# Side chains at the interface of a minibinder and a DUF1801 protein

Our target was a DUF1801 domain-containing protein from Nocardioidaceae: MAAGTTAPTGASVDDFVTRLVDPQQREDCRRLIALMSRISGHPPVMWGPSIIGFDTYHYRYESGREGDMCTLGFAPRNRDLAIYFVNGLSLYAHELENLGPHRAAKTCLYVRRLDGVDLDVLTRMLTHAYADITARHGQLGRAE

Our starting point was a 65-residue minibinder: SLAEKYAAMDLEELFAALPDVKKEFFDDMLDSSVTEEEKQDEMDDTSDEELFFSIHAWLILVFHN

The two are predicted to dock like this:
């Protein structure tokens, strides 16, 4: 159970996206997949029943607790897209002011539709986040 | 702190506690500009698996960064 929520599954991303009922959700998912694949250089992978992730980094707490997490990821939802920023959205306060309509949590950005936001801004945020997370957690073996 | 509370749970404990901690987590995690109605909408849309992922990502931010 716990391993399935913090590790990639064998489930097909294409099947998941194809089964989404809302064609606008399917379009936004395919656009985000293309964007995050381009930024990371990695294919989409299902991380649980609804999270699509790209690349993997290994974390270790000082207490010795360790595991894996996807470096970039998102989940399509009924009302919005949840886009994960594991390095924290506080780094992107300026970009968020220019992004367009959104809601923000500490590590998750919520946008209703990709058409409603400035994709150049979102691309800069994700590009920096990917590089930042990779530099913090996976620099060995992550040469570009 | 809330992060310390969740970090004291192992992953099975945290997953089992998700129904009990959902509101607590969203009360703490969402930006102060988010209205109560918007918060309820996000909670309604968040599955247990997505909630677990969000809490776990936050713990990584707090304790690994």
């Amino acid at each position: 159970m716990a391993a399935g929520t913090t590790a990639p599954t064998g489930a097909s991303v294409d099947d998941f996206v194809t089964r989404l009922v809302d064609p606008q959700q399917r379009e936004d998912c395919r656009r985000l997949i293309a964007l995050m694949s381009r930024i990371s250089g990695h294919p989409p992978v299902m991380w649980g029943p609804s999270i699509i992730g790209f690349d993997t980094y290994h974390y270790r707490y000082e207490s010795g607790r360790e595991g894996d997490m996807c470096t970039l990821g998102f989940a399509p939802r009924n009302r919005d897209l949840a886009i994960y920023f594991v390095n924290g959205l506080s780094l992107y306060a300026h970009e968020l002011e220019n992004l367009g309509p959104h809601r923000a949590a500490k590590t998750c950005l919520y946008v209703r539709r990709l058409d409603g936001v400035d994709l150049d801004v979102l691309t800069r945020m994700l590009t920096h986040a990917y590089a930042d997370i990779t530099a913090r957690h996976g620099q060995l073996g992550r040469a570009e | 702190s809330l992060a310390e509370k969740y970090a004291a749970m192992d992953l099975e404990e945290l997953f089992a506690a998700l129904p009990d901690v959902k509101k607590e987590f969203f009360d703490d995690m969402l930006d102060s500009s988010v209205t109560e109605e918007e918060k309820q909408d996000e909670m309604d849309d968040t599955s247990d698996e997505e909630l677990f992922f969000s809490i776990h990502a936050w713990l990584i931010l707090v304790f690994h960064n």

Think of the site in two parts. The binder's fourth helix lay across a largely hydrophobic patch on the target's strands, including Ile51, Tyr59, Tyr61, Met69 and Tyr84. Its second and third helices faced target loops rich in positive charge, carrying Arg65, Arg77, Arg79, Arg103 and Lys106.

All the structures and outcomes here were computed rather than measured. Each variant was compared with its parent, the best design up to that point.

## 1. E49V and N65R

In the starting binder, Glu49 rested against target Pro49, and the terminal Asn65 hydrogen-bonded to target Arg136. Together, the mutations were predicted to be damaging, and the parent stayed. The variant could not be placed reliably. Repulsion between the new arginine and target Arg136 was plausible, but neither mutation was tested alone.

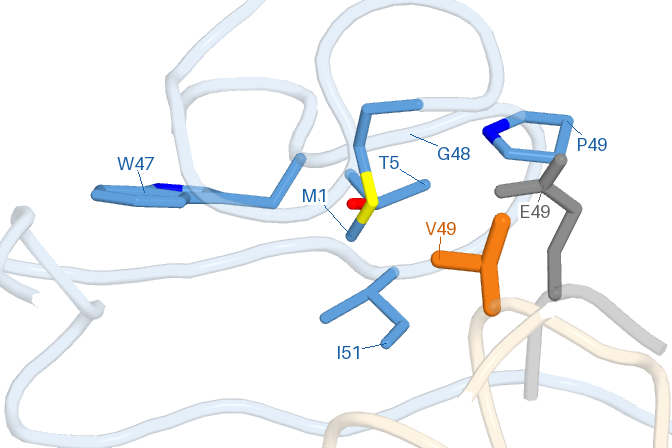
E49V near target Pro49 and Ile51, with the old side chain in gray, the new one in orange and target residues in blue. Here and below, any dashes link polar atoms that lie close in one sampled model; some don't hold up in repeat predictions, and the text doesn't count them.

## 2. T46Y and H64W

Binder Thr46 hydrogen-bonded to target Arg77, while binder His64 lay against the target's Tyr59 and Tyr61 and hydrogen-bonded to its Arg60 backbone and His137. Computed binding went down, and the pair was dropped. No dependable arrangement emerged; bulky rings may have disrupted either polar site.

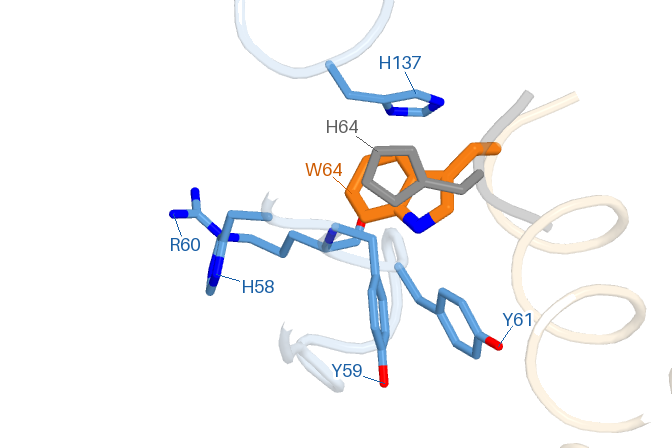
H64W near target Tyr59, Arg60, Tyr61 and His137, with the variant laid onto the parent's pose.

## 3. L61R

Leu61, on the binder's fourth helix, nestled against target Asn87, Gly88 and Thr107. With arginine there, the design was less likely to bind, by the model, so leucine remained. Its placement was uncertain, but a long, charged side chain probably suited this close contact poorly.

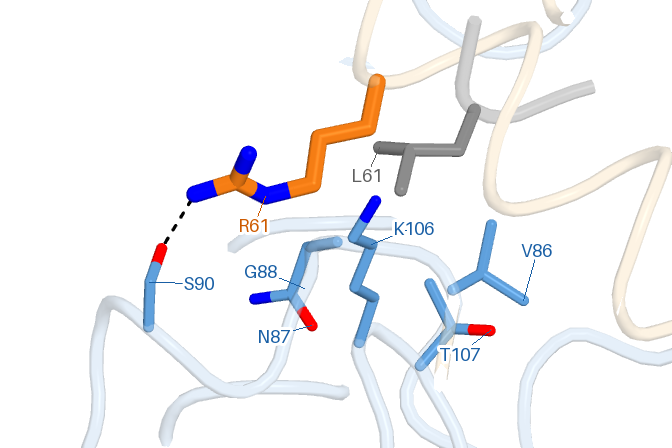
L61R beside target Asn87, Gly88, Lys106 and Thr107.

## 4. E49D

Here binder Glu49, next to target Pro49, was shortened by one carbon. The mutation was predicted to be tolerated, without displacing the parent. Aspartate still reached the proline, suggesting that glutamate's extra length mattered little.

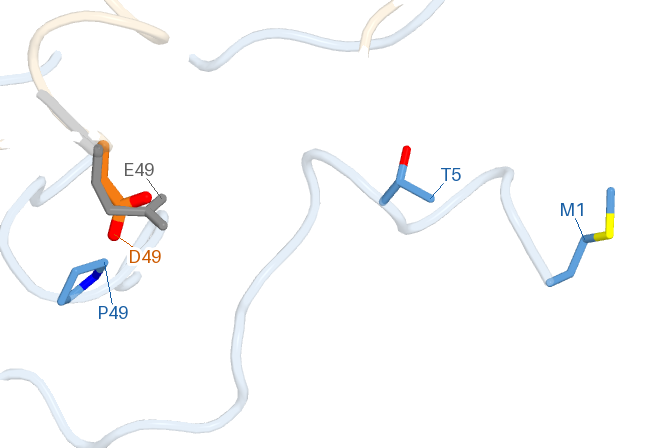
E49D beside target Met1, Thr5 and Pro49.

## 5. L61Q

Now consider a neutral, polar replacement for binder Leu61, against target Asn87, Gly88 and Thr107. Predicted affinity decreased, and leucine stayed. There was no trustworthy structure to inspect, but since glutamine and arginine both fared badly, the position probably needed a nonpolar side chain.

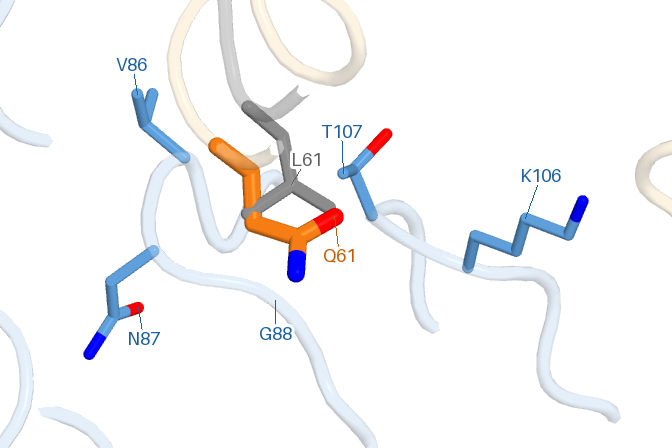
L61Q beside target Asn87, Gly88 and Thr107.

## 6. E38Y

Glu38, on the binder's third helix, leaned against target Arg103. The tyrosine variant was expected to be a weaker binder and was set aside. Its contacts could not be assigned with confidence, though removing negative charge beside an arginine may have been costly.

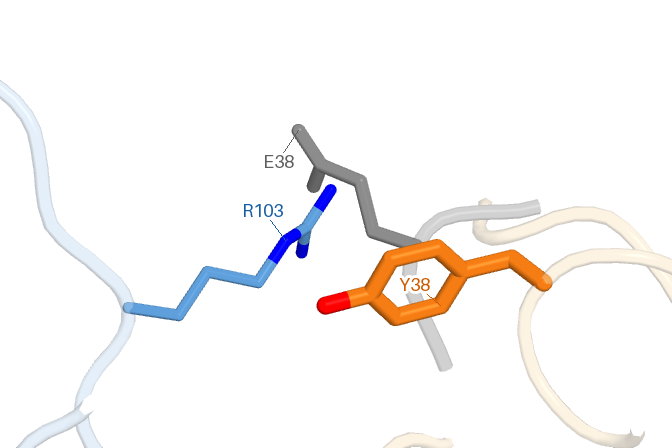
E38Y next to target Arg103.

## 7. A57L

Ala57, on the binder's fourth helix, only grazed target Met69, Val86 and Thr107. Computed binding went up with leucine, and this variant became the parent. Leu57 sat firmly against those residues and also reached target Tyr84. The larger side chain probably filled a mostly hydrophobic space that alanine had left open.

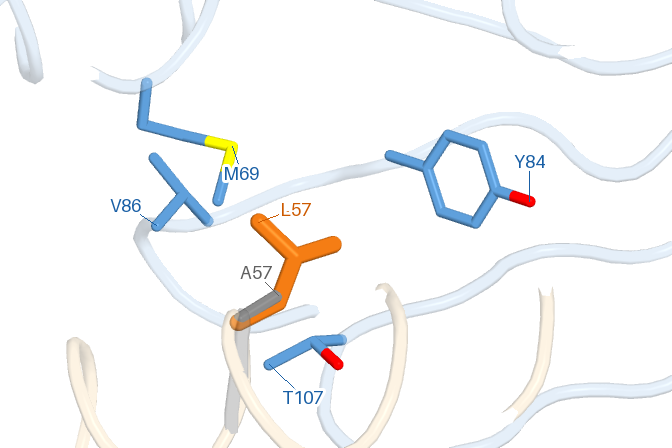
A57L among target Met69, Tyr84, Val86 and Thr107.

## 8. E50Q

On the same helix, binder Glu50 hydrogen-bonded to target Ser50 and formed a salt bridge with target Arg77. Its neutral counterpart was predicted to be damaging and was not kept. Gln50 retained the hydrogen bond but lost the bridge, and backbone bonds to target Ala104 and Lys106 disappeared elsewhere. With shape nearly unchanged, the missing charge was the likely cause.

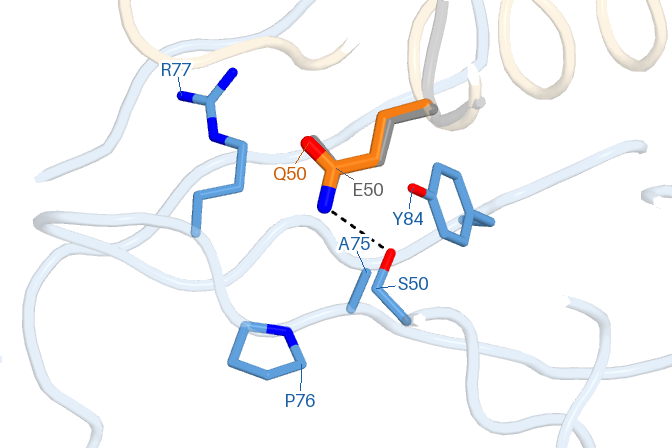
E50Q near target Ser50 and Arg77.

## 9. E42Q

Glu42, on the binder's third helix, formed salt bridges with the target's Arg77 and Arg103 and touched its Tyr110, but also sat near its negatively charged Asp80. Predicted affinity decreased with glutamine, so the parent stayed. Gln42 hydrogen-bonded to Arg77 and still touched Tyr110. Apparently it gave up the salt bridges without offering enough in return.

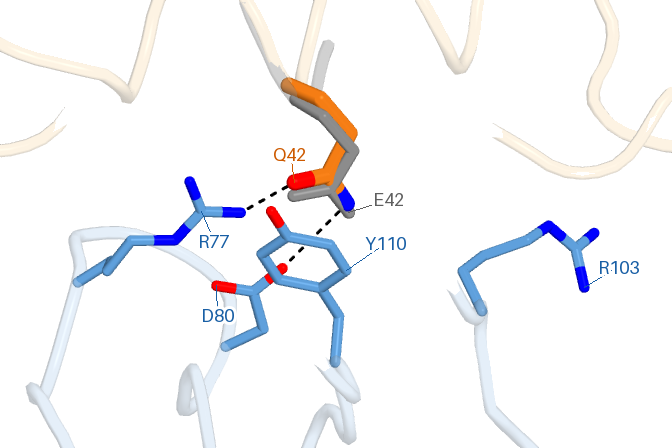
E42Q among target Arg77, Asp80, Arg103 and Tyr110.

## 10. E42I

Take the same binder glutamate, between target Arg77, Asp80, Arg103 and Tyr110, and make it hydrophobic. Computed binding went up sharply, giving us a new parent.

Ile42 made no salt bridges but lay against Arg103 and Tyr110, while binder Asp45 gained hydrogen bonds to target Asn78. Glutamine had also removed the charge near Asp80, so relief of repulsion seemed insufficient as an explanation. More likely, isoleucine also fitted the tyrosine ring and the arginine's hydrocarbon stem.

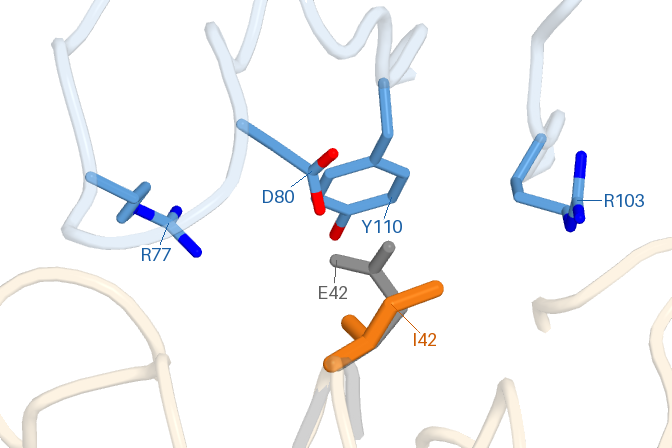
E42I among target Arg77, Asp80, Arg103 and Tyr110.

## 11. A7S

Ala7, on the binder's first helix, had no consistent contact with the target. Predicted affinity was essentially unchanged, and alanine was retained. Ser7 hydrogen-bonded to target Arg65 through its backbone, so the added hydroxyl probably contributed little.

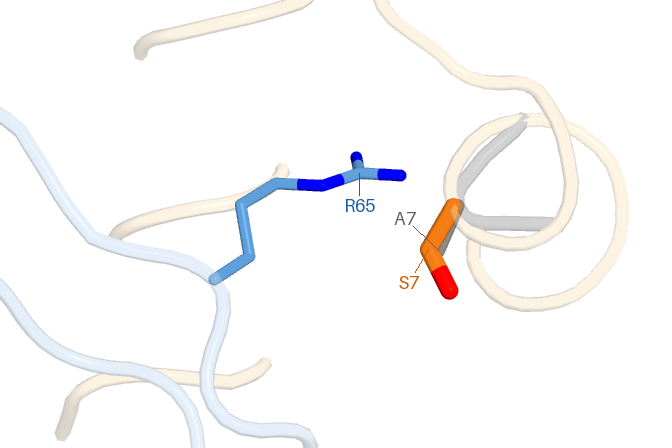
A7S near target Arg65.

## 12. F26H and M29E

On the binder's second helix, Phe26 brushed target Tyr110, and Met29 lay against target Lys106, their backbones hydrogen-bonded. This variant was less likely to bind, by the model, and was discarded.

Glu29 kept the backbone bond and added hydrogen bonds to target Thr107, while His26 made no lasting contact. Losing hydrophobic side chains may have unsettled the binder's own packing, but the two effects could not be separated.

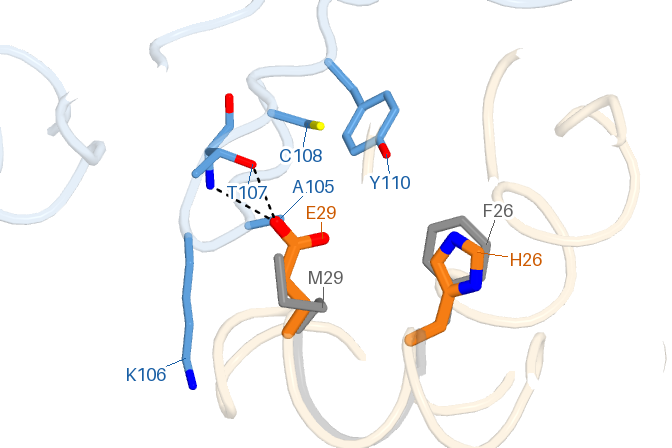
M29E and F26H near target Lys106, Thr107 and Tyr110.

## 13. M9G and E12F

Met9, in a binder loop, only skimmed target Arg65, and binder Glu12 had no regular partner on the target. The pair was predicted to be damaging, so neither was carried forward. Phe12 reached target Ala3, but Gly9 made no stable contact, and binder Glu50 lost its bonds to target Ser50 and Arg77. Those distant losses may have mattered, though either mutation could have caused them.

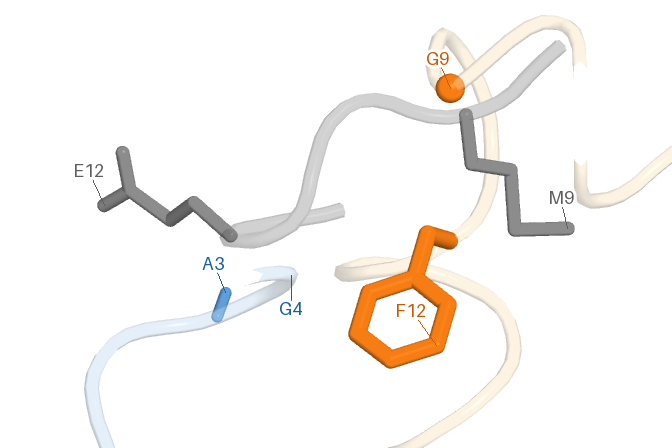
E12F and M9G near target Ala3 and Gly4, with the parent laid onto the variant's pose.

## 14. L11D and D41E

Binder Leu11 rested on target Thr5 and Arg65, while binder Asp41 had no persistent contact in this parent. Predicted affinity increased, and both mutations were carried forward.

Asp11 formed a salt bridge with target Arg65, and the longer Glu41 bridged to target Arg79 and Arg112. Better charge pairing probably explained the gain, although we could not assign it to either mutation.

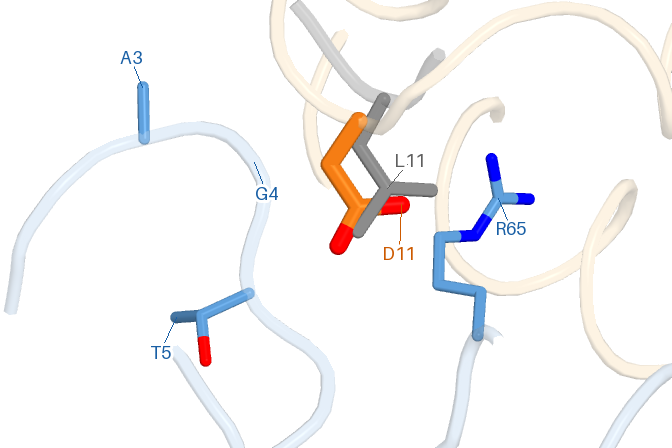
L11D near target Gly4, Thr5 and Arg65.

## 15. L30F and L59I

Binder Leu30 touched target Ala105, and binder Leu59 touched target Tyr61. Computed binding held about level, leaving the parent in place. Ile59 kept its contact, and Phe30 spread onto target Ala104 and Tyr110, but binder Asp31 lost its backbone bond to Ala104. The gains and losses may have cancelled.

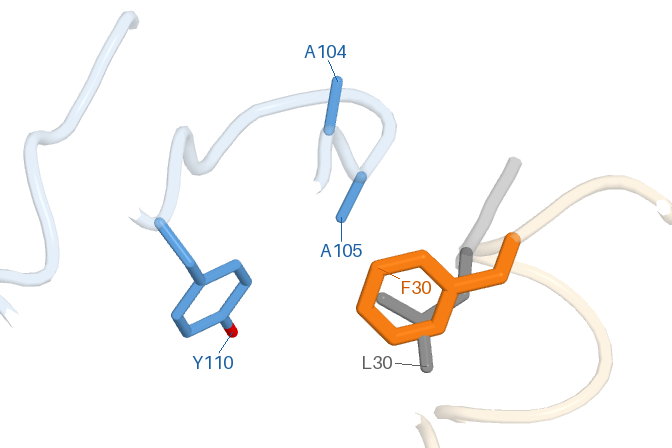
L30F beside target Ala104, Ala105 and Tyr110.

## 16. I42D

Binder Ile42, lying against target Arg103 and Tyr110, was exchanged for a short acid. The result was expected to be a much weaker binder, and isoleucine stayed.

Asp42 formed salt bridges with target Arg77 and Arg103, but lost the nonpolar contacts and returned negative charge to the vicinity of target Asp80. Taken together, the variants here suggested that hydrophobic fit was worth more than salt bridges made beside another acid.

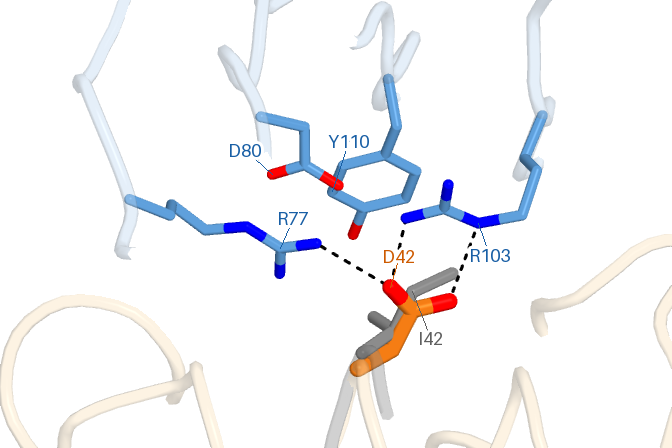
I42D among target Arg77, Asp80, Arg103 and Tyr110.

## 17. F15K and E41S

Binder Phe15 had no sustained target contact, whereas binder Glu41 paired with target Arg79 and Arg112. These mutations were predicted to be tolerated, though the parent was retained. Lys15 just reached target Gly4, and Ser41 lost the salt bridges. Binder Asp45 picked up a bridge to Arg79, which may have compensated.

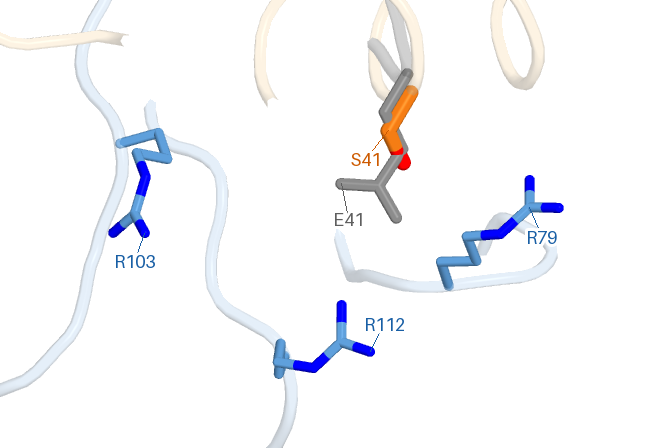
E41S near target Arg79, Arg103 and Arg112.

## 18. D10T

Asp10, in a binder loop, made only glancing contact with target Arg65. Predicted affinity hardly moved, and the parent stayed. Thr10 touched the arginine just as lightly, suggesting that this position contributed little to the interface.

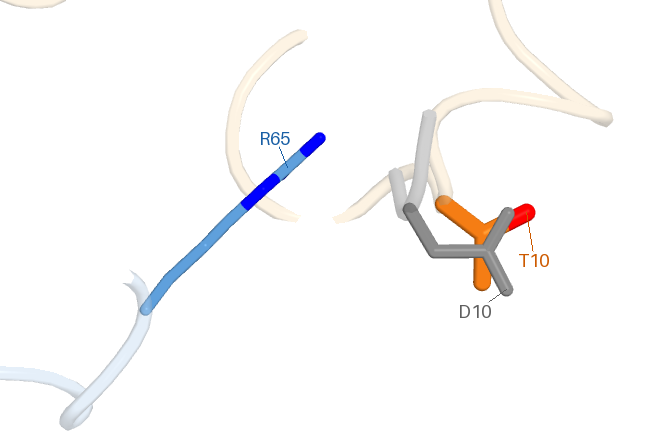
D10T near target Arg65.

## 19. F15R and M29N

Binder Phe15 lacked a steady partner on the target, and binder Met29 held target Lys106 through close contact and a backbone hydrogen bond. The combination was predicted to be advantageous and was kept.

Arg15 hydrogen-bonded to the backbone of target Gly4, binder Asp11 gained contacts with target Gly4 and Thr5, and Asn29 preserved the hold on Lys106. A better grip on the target's N-terminal segment was a plausible reason, but neither mutation was tested alone.

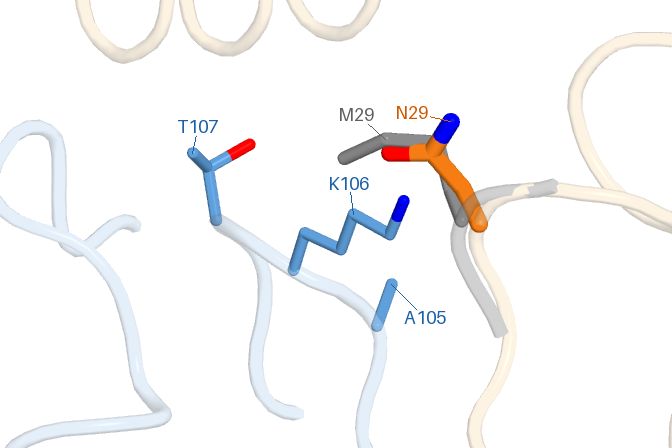
M29N beside target Ala105, Lys106 and Thr107.

## What this target wants from a binder

The best design was variant 19, which combined L11D, F15R, M29N, D41E, E42I and A57L: SLAEKYAAMDDEELRAALPDVKKEFFDDNLDSSVTEEEKQEIMDDTSDEELFFSIHLWLILVFHN

Its interface was modelled with confidence, and its predicted binding was far better than that of the starting design.

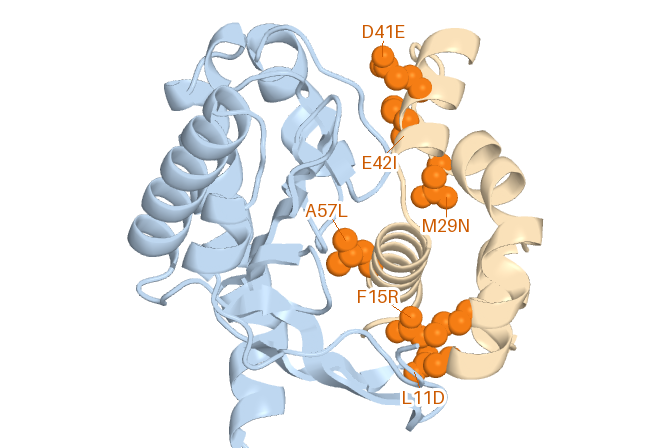
The whole final complex, with the target in pale blue, the binder in pale orange and side chains that differ from the start as orange spheres.

So what should you take away? The predictions favored a hydrophobic face on the binder's fourth helix, with Phe53, Leu57 and Ile60 around target Met69 and Leu61 against target Thr107. Leucine did better than alanine at position 57, and better than glutamine or arginine at 61. The largest gain from one mutation came with isoleucine at binder position 42, against target Arg103 and Tyr110.

Around those nonpolar contacts, the predictions favored acids facing the target's arginines, most clearly binder Glu50 at Arg77 and, less certainly, binder Glu38 at Arg103. The binder's Asp11, Glu41, Arg15 and Asn29 were supported only in pairs, and Glu41 appeared replaceable. Binder positions 29 and 31 held target Lys106 and Ala104 backbone to backbone.

The predictions argued against polar side chains at binder positions 42 and 61, neutralizing position 50, and tyrosine at 38. Above all, a nearby arginine did not always call for an acid: beside target Asp80 and Tyr110, the model preferred a hydrophobic side chain.